Side-chain changes in a minibinder against a PRC-barrel domain-containing protein

A tryptophan on a short helical turn is the landmark of this site on the target, a PRC-barrel domain-containing protein. Its broad indole ring shares the surface with strands rich in valine and isoleucine and with a loop at the start of the chain.

The target sequence, which may be one domain of the protein, is: MRIGDMKHKEIINILDGSRLGYICDVEIDWSQGKVKTLIVPGPGKVMGLFGRELEYIIPWENIRKIGEDTILVELNPGEH

The starting binder, a helical minibinder of 93 residues, is: NNGPPSEEEERQVFIIMLVLSFLSKSTLKKIVRAGFDNAEEMRRALLRIAREDKSLSQKERGYLIVIANALLEIRHESSFMRIRSYLEQLANQ

Here is the predicted structure of the unmutated complex.
């Protein structure tokens, strides 16, 4: 397995077929010592200050399949 | 150990590799230097480093704990070997 392969898998929302991008961070549940969410930058992340809700926050439980080049997730449009 | 790893085990391998990829080079090298031949030894080494190494950031300490917990679900030697190979690759790039 090559370096960076885990971060180069494209996240695809199966509910609408949208390509969400690539994982840039994870959020830890400190009480359980587990990954809670995957963080994917949204469009317009470069705006920073006024780019509220420009990140996709994907609960670990919403991952449906991890493929070679893609990760399929189920993310309702109102959950950004 | 019969047959290929389950889908749940593959998810745990993914988590371990993903979280390893967020660790600094110095932390990765510390893990490699600890030395281990199976998932349980790796788990113990990570927990020891997390507990005892005062130079770790709180974020990296949490990452080691997450990896250690996920290692509890690794059943197949092939899964462990993939994890160790990736760790060594990250540490040596």
């Amino acid at each position: 397995m090559r370096i960076g392969d885990m971060k180069h898998k494209e996240i695809i929302n199966i509910l609408d077929g949208s390509r969400l991008g690539y994982i840039c961070d994870v959020e830890i549940d400190w009480s359980q010592g587990k990954v809670k969410t995957l963080i994917v930058p949204g469009p317009g992340k470069v705006m920073g200050l006024f780019g509220r809700e420009l990140e996709y926050i994907i609960p670990w439980e919403n991952i449906r399949k991890i493929g070679e080049d893609t990760i399929l997730v189920e993310l309702n449009p109102g959950e950004h | 150990n019969n047959g290929p790893p389950s889908e749940e085990e593959e998810r745990q391998v993914f988590i371990i590799m993903l979280v390893l990829s967020f660790l600094s080079k110095s932390t990765l090298k510390k893990i490699v230097r600890a030395g281990f031949d199976n998932a349980e030894e790796m788990r113990r080494a990570l927990l020891r480093i997390a507990r005892e190494d005062k130079s770790l950031s709180q974020k990296e300490r949490g990452y080691l704990i997450v990896i250690a917990n996920a290692l509890l679900e690794i059943r197949h030697e092939s899964s462990f070997m993939r994890i160790r190979s990736y760790l060594e690759q990250l540490a040596n790039q």

All structures and outcomes here are computed predictions, and none is a laboratory measurement. Each round mutates the parent, meaning the best binder so far, and is judged against it. Residues belong to the binder unless identified as the target's.

Round 1 combines Ile15Leu, Leu18Phe, Tyr63Gly and Gln89Arg, and is far inferior to the starting parent by the score. In the parent's first helix, Ile15 rests on target Trp60 and Leu18 sits among target Met6, Ile23 and Val26. Tyr63 in the fourth helix covers target Val26 and Ile28, while Gln89 in the fifth hydrogen-bonds to the backbone of target Met1. The variant cannot be placed reliably, so crowding at 18 and the lost ring at 63 are only possible causes.

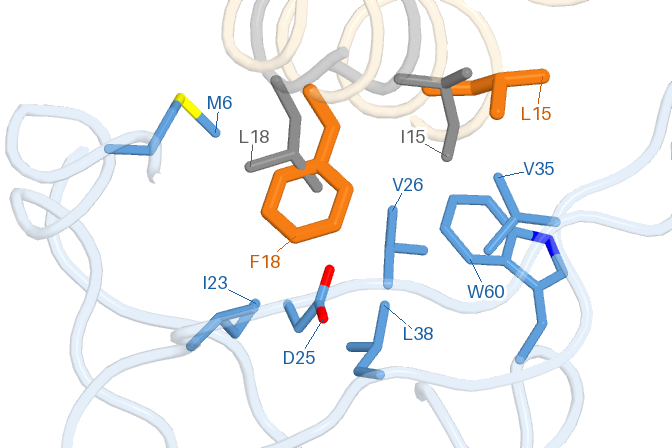
Leu18Phe and Ile15Leu, with old side chains in gray and new ones in orange, near target Met6, Ile23, Val26 and Trp60 in blue. These views use one predicted model apiece and draw its polar contacts as dashes; the description keeps to bonds found in a majority of the models.

Round 2 tries Tyr63Trp with Tyr86Lys, and the score rates the pair far inferior. Tyr86, in the fifth helix, lies against target Ile3 and Met6 in the parent. Lysine brings a charge to that nonpolar patch, and tryptophan may be too bulky at 63, but no dependable complex emerges to show either effect.

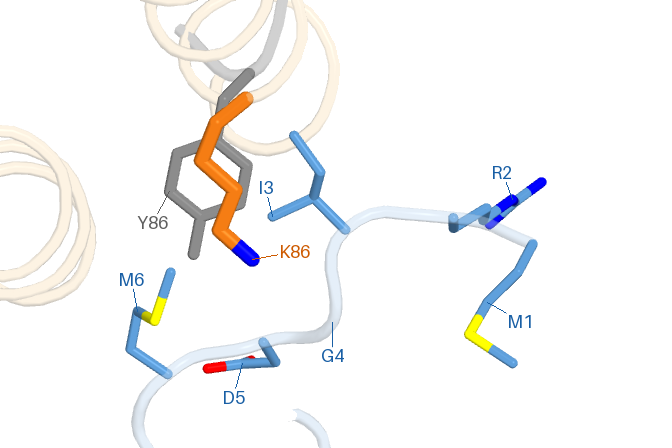
Tyr86Lys beside the target stretch from Met1 to Met6.

Glu7Asp, Phe14Arg, Leu18Lys and Val66His make round 3 inferior by a wide margin. The parent's Phe14, a helical turn from Leu18, touches target Met6, Lys9, Trp60, Ile66 and Ile71, and Val66 meets target Ile28, Gly33 and Lys34. The variant's position is uncertain, but burying positive charges at 14 and 18 is probably costly, since each must shed its water.

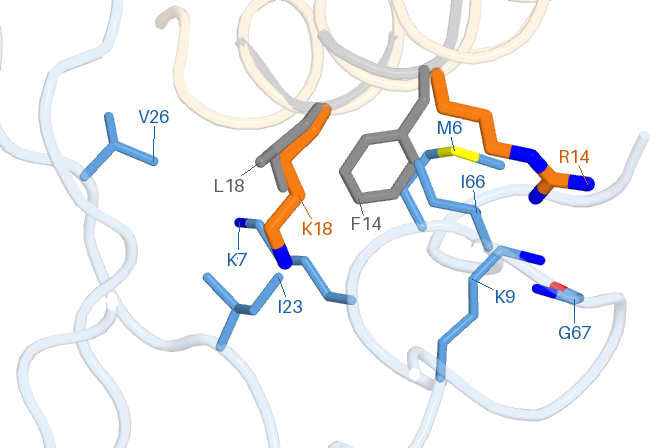
Phe14Arg and Leu18Lys, overlaid on the parent's pose, near target Met6, Lys9, Ile23 and Ile66.

In round 4, Lys59Glu and Tyr86Ala give a design that is inferior by the score. Lys59, in the fourth helix, forms a salt bridge with target Asp25, whereas glutamate only grazes target Trp30. Ala86 keeps target Ile3 but cannot reach target Met6, which Leu18 also loses. Either the broken charge pair or the thinner packing could be responsible.

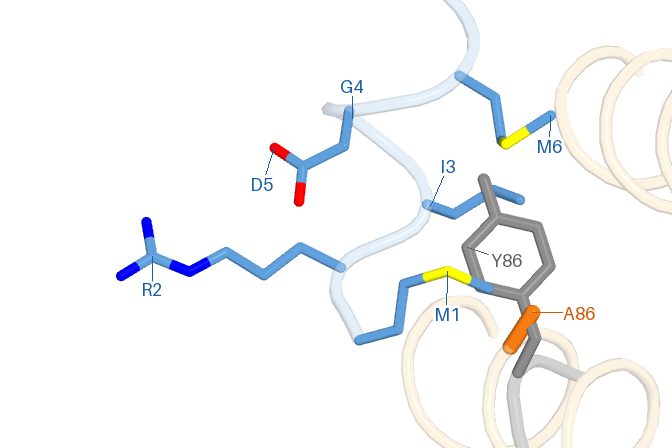
Tyr86Ala with the target loop that includes Ile3 and Met6.

Round 5 introduces Ser24Lys, Tyr63Lys, Arg75Ser and Arg82Glu, and comes out inferior. Of the four original residues, only Tyr63 has steady contacts, with target Val26 and Ile28. That makes the loss of its ring the leading suspect, although the variant has no trustworthy placement to confirm it.

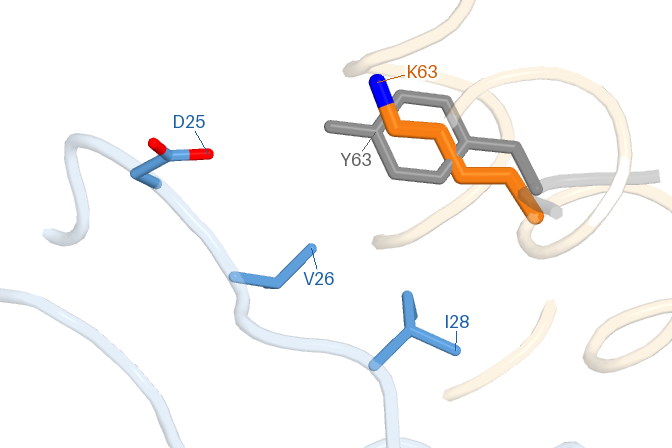
Tyr63Lys next to target Asp25, Val26 and Ile28.

With Glu7Asp and Leu18Ala, round 6 is far inferior by the score. Glu7 only skims target Arg64 in the parent, while Leu18 fills the space between three hydrophobic target side chains. Alanine would probably leave a hollow there, though the modelled complex is too uncertain to inspect.

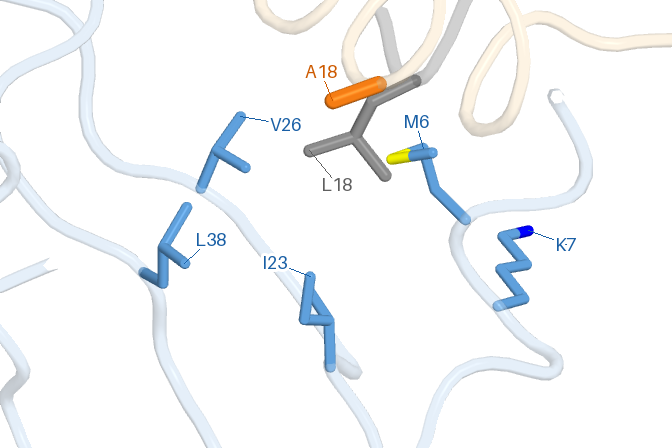
Leu18Ala amid target Met6, Ile23, Val26 and Leu38.

Round 7 pairs Arg11Ile with Arg82Glu and is superior by the score. Arg11, in the first helix, hydrogen-bonds to the backbone of target Ile63 and Arg64, whereas isoleucine packs against target Ile63. Phe14 shifts from target Trp60 to target Ile23 and Ile63, Lys59 loses its salt bridge, and Tyr63 leaves target Val26. Position 82 has no steady contact in either form, so nonpolar packing at 11 is a plausible cause, though not an isolated one. Both mutations pass into the new parent.

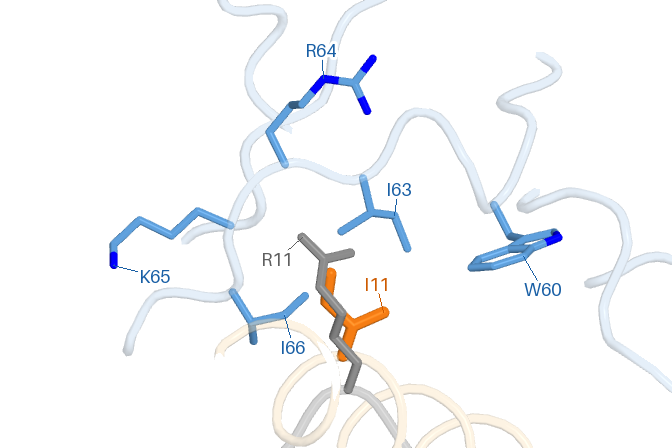
Arg11Ile facing target Trp60, Ile63, Arg64 and Ile66.

Glu7Asp and Lys59Phe, in round 8, leave the score about level. Both positions go from marginal to definite contacts: Asp7 forms a salt bridge with target Lys65, and Phe59 leans on target Trp30. Meanwhile Ser21 loses its backbone hydrogen bond to target Lys7. The changes may cancel, and neither mutation is kept.

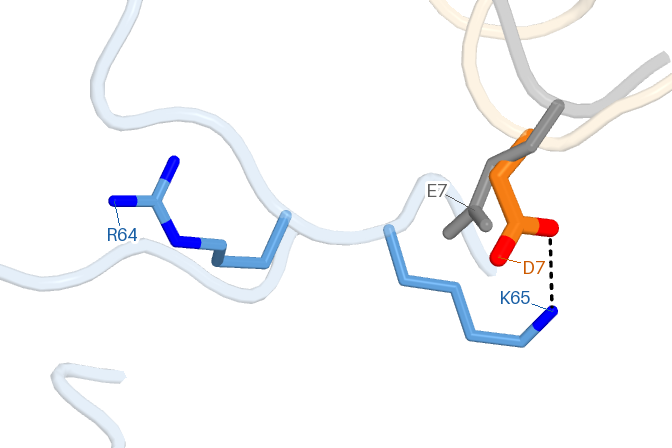
Glu7Asp beside target Arg64 and Lys65.

Round 9 brings Glu7Tyr, Met17Arg, Phe22Leu and Val66Leu, with a far inferior result. In the parent, Met17 touches target Met6, and Phe22 spreads over target Lys7, Cys24, Asp25 and Val26. Charging the first and removing the flat ring of the second could both hurt, but the variant finds no convincing placement and the causes remain entangled.

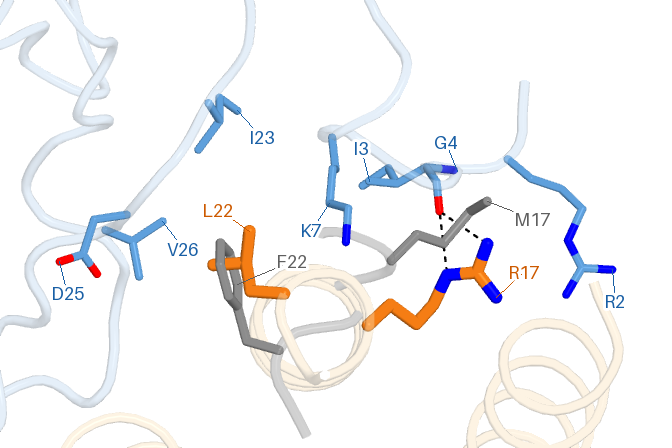
Phe22Leu and Met17Arg near target Ile3, Lys7, Asp25 and Val26.

Round 10 makes Ile11Met and Ile15Glu, and the score judges it superior. The longer, flexible methionine keeps target Ile63 and also reaches target Trp60 and Ile66. Glu15 retains isoleucine's contact with target Val35, hydrogen-bonds to that residue's backbone and touches target Trp60. Glutamate may suit this spot because its carbon stem can pack while its tip accepts a hydrogen bond. Phe14 also returns to target Trp60, leaving target Ile23 and Ile63. The two mutations are carried forward together.

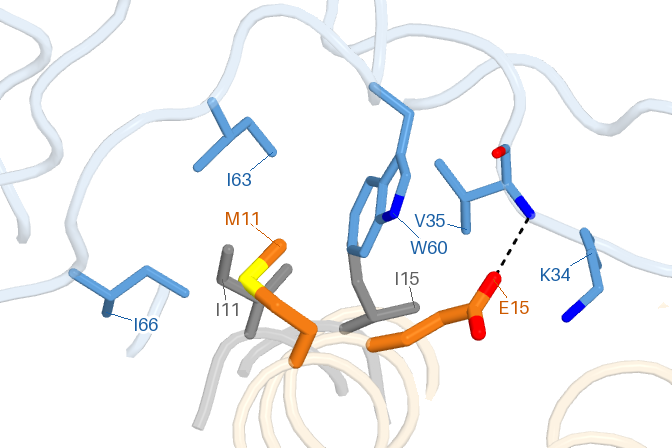
Ile15Glu and Ile11Met with target Val35, Trp60, Ile63 and Ile66.

The round 11 set, Phe14Met, Leu18Trp, Phe22Met and Tyr86Glu, is far inferior by the score. In this parent, Tyr86 lies along the target loop from Ile3 to Met6 and hydrogen-bonds to its backbone. The mutations remove three interface rings and put a very large one at 18. A poor fit is likely, although no reliable arrangement is predicted.

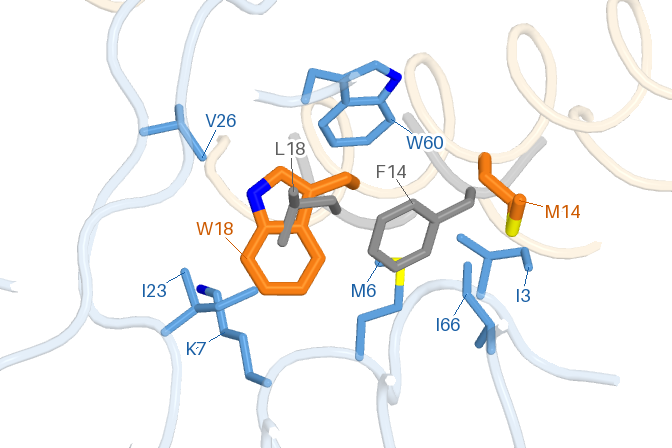
Leu18Trp and Phe14Met among target Met6, Ile23, Val26, Trp60 and Ile66.

Met11Asn and Phe14Gln follow in round 12 and prove greatly inferior. Asn11 scarcely reaches target Trp60 and Ile66. Where Phe14 meets target Met6, Trp60, Ile66 and Ile71, glutamine holds only target Ile66, and Met17 and Tyr86 lose target Met6 as well. Small polar amides appear unable to cover this hydrophobic patch.

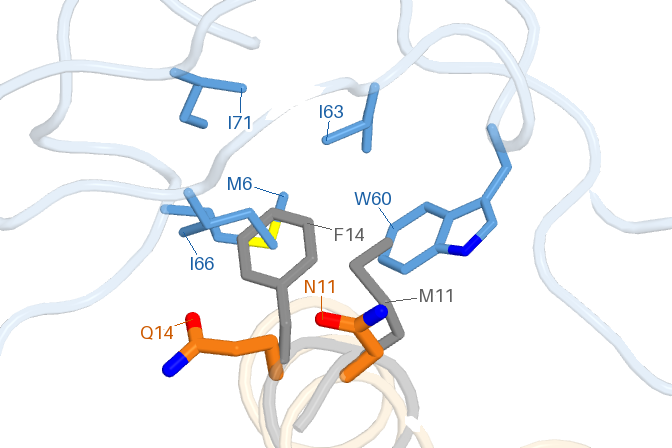
Phe14Gln and Met11Asn opposite target Met6, Trp60, Ile63, Ile66 and Ile71.

Round 13 tests Val13Ala and Leu87Ala, which are roughly equivalent to the parent by the score. Neither position engages the target steadily before or after, and the only contact lost is between Met17 and target Ile3. The trimming seems tolerated, but the parent stays as it is.

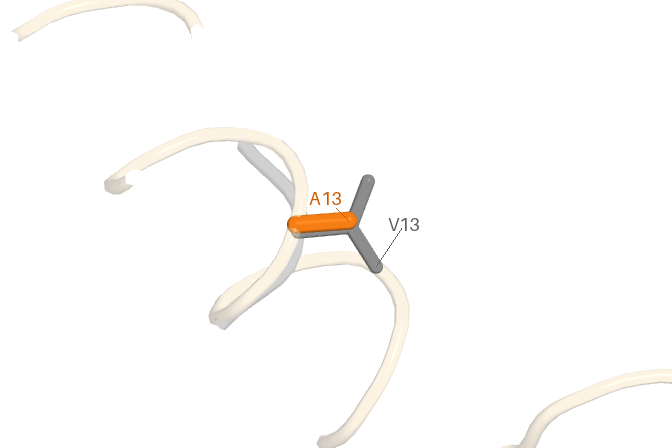
Val13Ala, with no target residue near enough to be drawn.

In round 14, Val13Ala, Met17Ala, Val19Leu and Lys29Glu together are superior by the score. Leu19 settles on target Val35, which valine hardly reaches. Ala17 gives up methionine's packing with target Ile3 and Met6, Ala13 now meets target Met1, and position 29 in the second helix stays out of contact. Lys59 regains its salt bridge and Tyr63 regains target Val26, while Phe14 loses target Trp60 and Ile71 and Phe22 loses target Val26. A smaller residue at 17 and a longer one at 19 may let the binder reseat, but no single mutation can be credited. All four enter the parent.

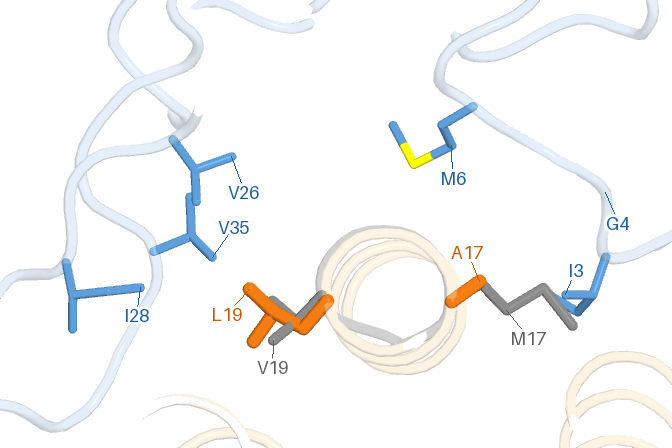
Met17Ala and Val19Leu near target Ile3, Met6, Ile28 and Val35.

Round 15, with Phe14Asn and Glu15Asp, is far inferior. Asp15 preserves glutamate's contacts, including the hydrogen bond, whereas Asn14 keeps target Ile66 but loses target Ile3 and Met6. Among other shifts, Leu18 and Phe22 come away from target Ile23. As in round 12, the evidence points toward a need for a large nonpolar group at 14.

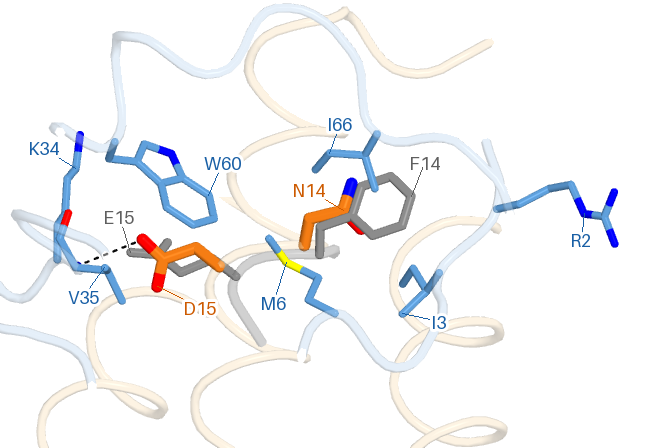
Phe14Asn and Glu15Asp with target Ile3, Met6, Val35, Trp60 and Ile66.

Leu19Gln, Phe22Leu, Ser79Pro and Glu82Gln make up round 16, which the score places far below the parent. There, Leu19 contacts target Val35, Phe22 covers target Lys7 and Ile23 through Asp25, and Glu82 now rests on target Ile3. The variant cannot be positioned with confidence. Phe22Leu is shared with round 9, but a polar residue at 19 or a proline in the fifth helix could also do harm.

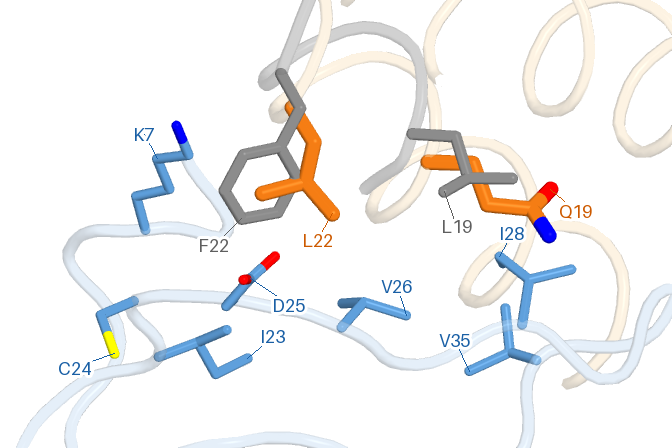
Phe22Leu and Leu19Gln beside target Lys7, Ile23, Cys24, Asp25 and Val35.

Round 17 tries Leu18Met and Ser79Thr and is inferior by the score. Met18 keeps leucine's partners and adds target Leu38 and Trp60, while Thr79 firms up a faint contact with target Met1. The contacts do not explain the decline, which shows that touching more of the target need not improve a design.

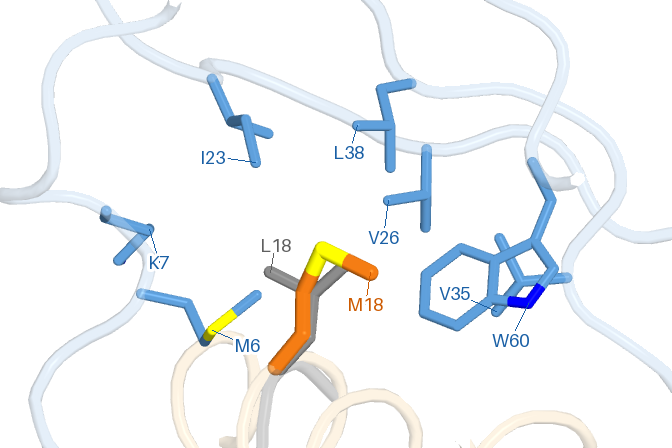
Leu18Met surrounded by target Met6, Ile23, Val26, Leu38 and Trp60.

For round 18, Leu18Phe and Leu19Glu yield a far inferior design. Phenylalanine may overfill the space that leucine occupies between target Met6, Ile23 and Val26, and glutamate puts a charge where leucine meets target Val35. Both readings rest on the parent, because the variant's placement is unreliable.

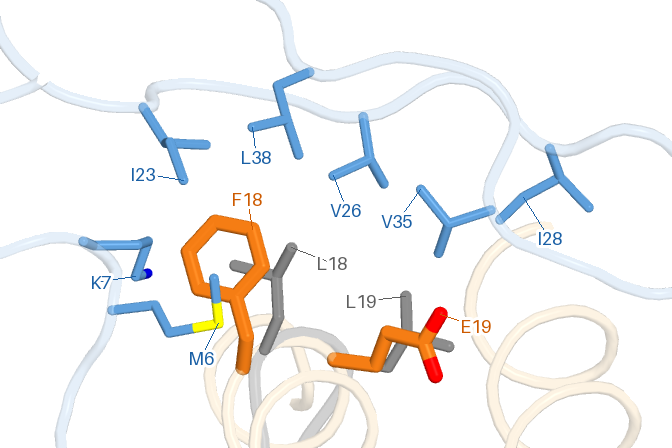
Leu18Phe and Leu19Glu, superimposed on the parent's pose, near target Met6, Ile23, Val26 and Val35.

Round 19 combines Glu10Leu with Met11Arg and is about even with the parent by the score. Glu10 contacts target Met1, whereas leucine just brushes target Ile3. Arg11 exchanges methionine's packing for hydrogen bonds to the backbone of target Trp60 and Ile63, which suggests that this position can work in either way. The mutations are not adopted.

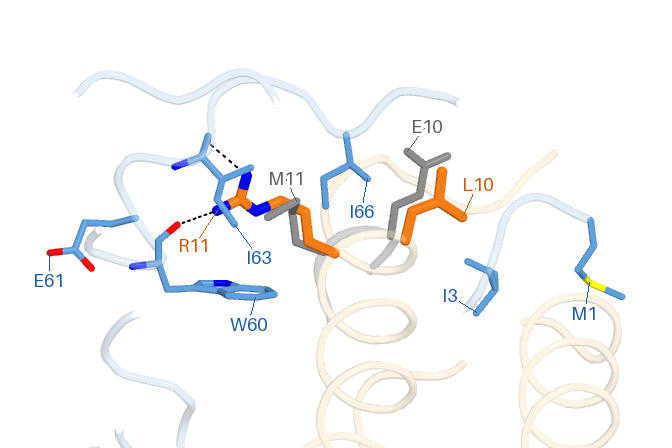
Met11Arg and Glu10Leu near target Met1, Ile3, Trp60 and Ile63.

The best design overall is the one from round 14, carrying Arg11Met, Val13Ala, Ile15Glu, Met17Ala, Val19Leu, Lys29Glu and Arg82Glu. It is far superior to the start by the score, and its interface is predicted with confidence.

Its sequence is: NNGPPSEEEEMQAFEIALLLSFLSKSTLEKIVRAGFDNAEEMRRALLRIAREDKSLSQKERGYLIVIANALLEIRHESSFMEIRSYLEQLANQ

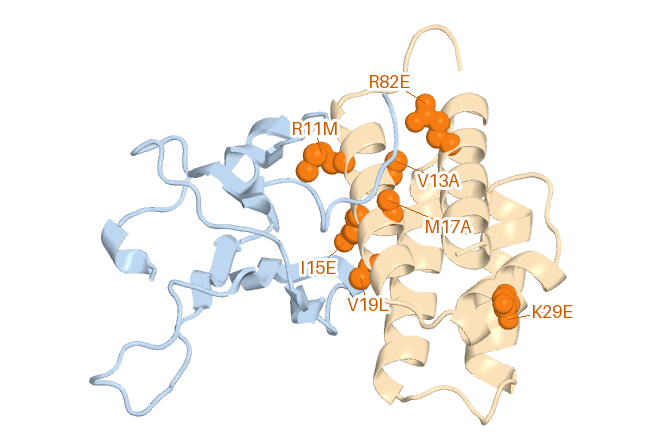
The whole final complex, with the target in pale blue, the binder in pale orange and side chains that differ from the start as orange spheres.

The predictions favor a binder whose first helix presents a closely fitted hydrophobic face. That means phenylalanine at 14 against target Ile3, Met6 and Ile66, leucine at 18 among target Met6, Ile23 and Val26, and an aromatic ring at 22 over target Lys7 and Cys24. Around this core, they favor a long side chain such as methionine at 11 near target Trp60, a hydrogen-bond acceptor at 15 for the backbone of target Val35, and leucine at 19, while 13 and 17 can be small. On the flanks, Tyr63 and Val66 cover target Ile28, and Tyr86 lines the target's opening loop. The salt bridge from Lys59 appears dispensable.

The predictions disfavor designs with polar or charged residues at 14 or 19, any tested replacement of Leu18, or substitution of Phe22, Tyr63 or Tyr86. Because every mutation is tested alongside others, these preferences are inferences, and they are firmest at 14 and 18, where several rounds agree.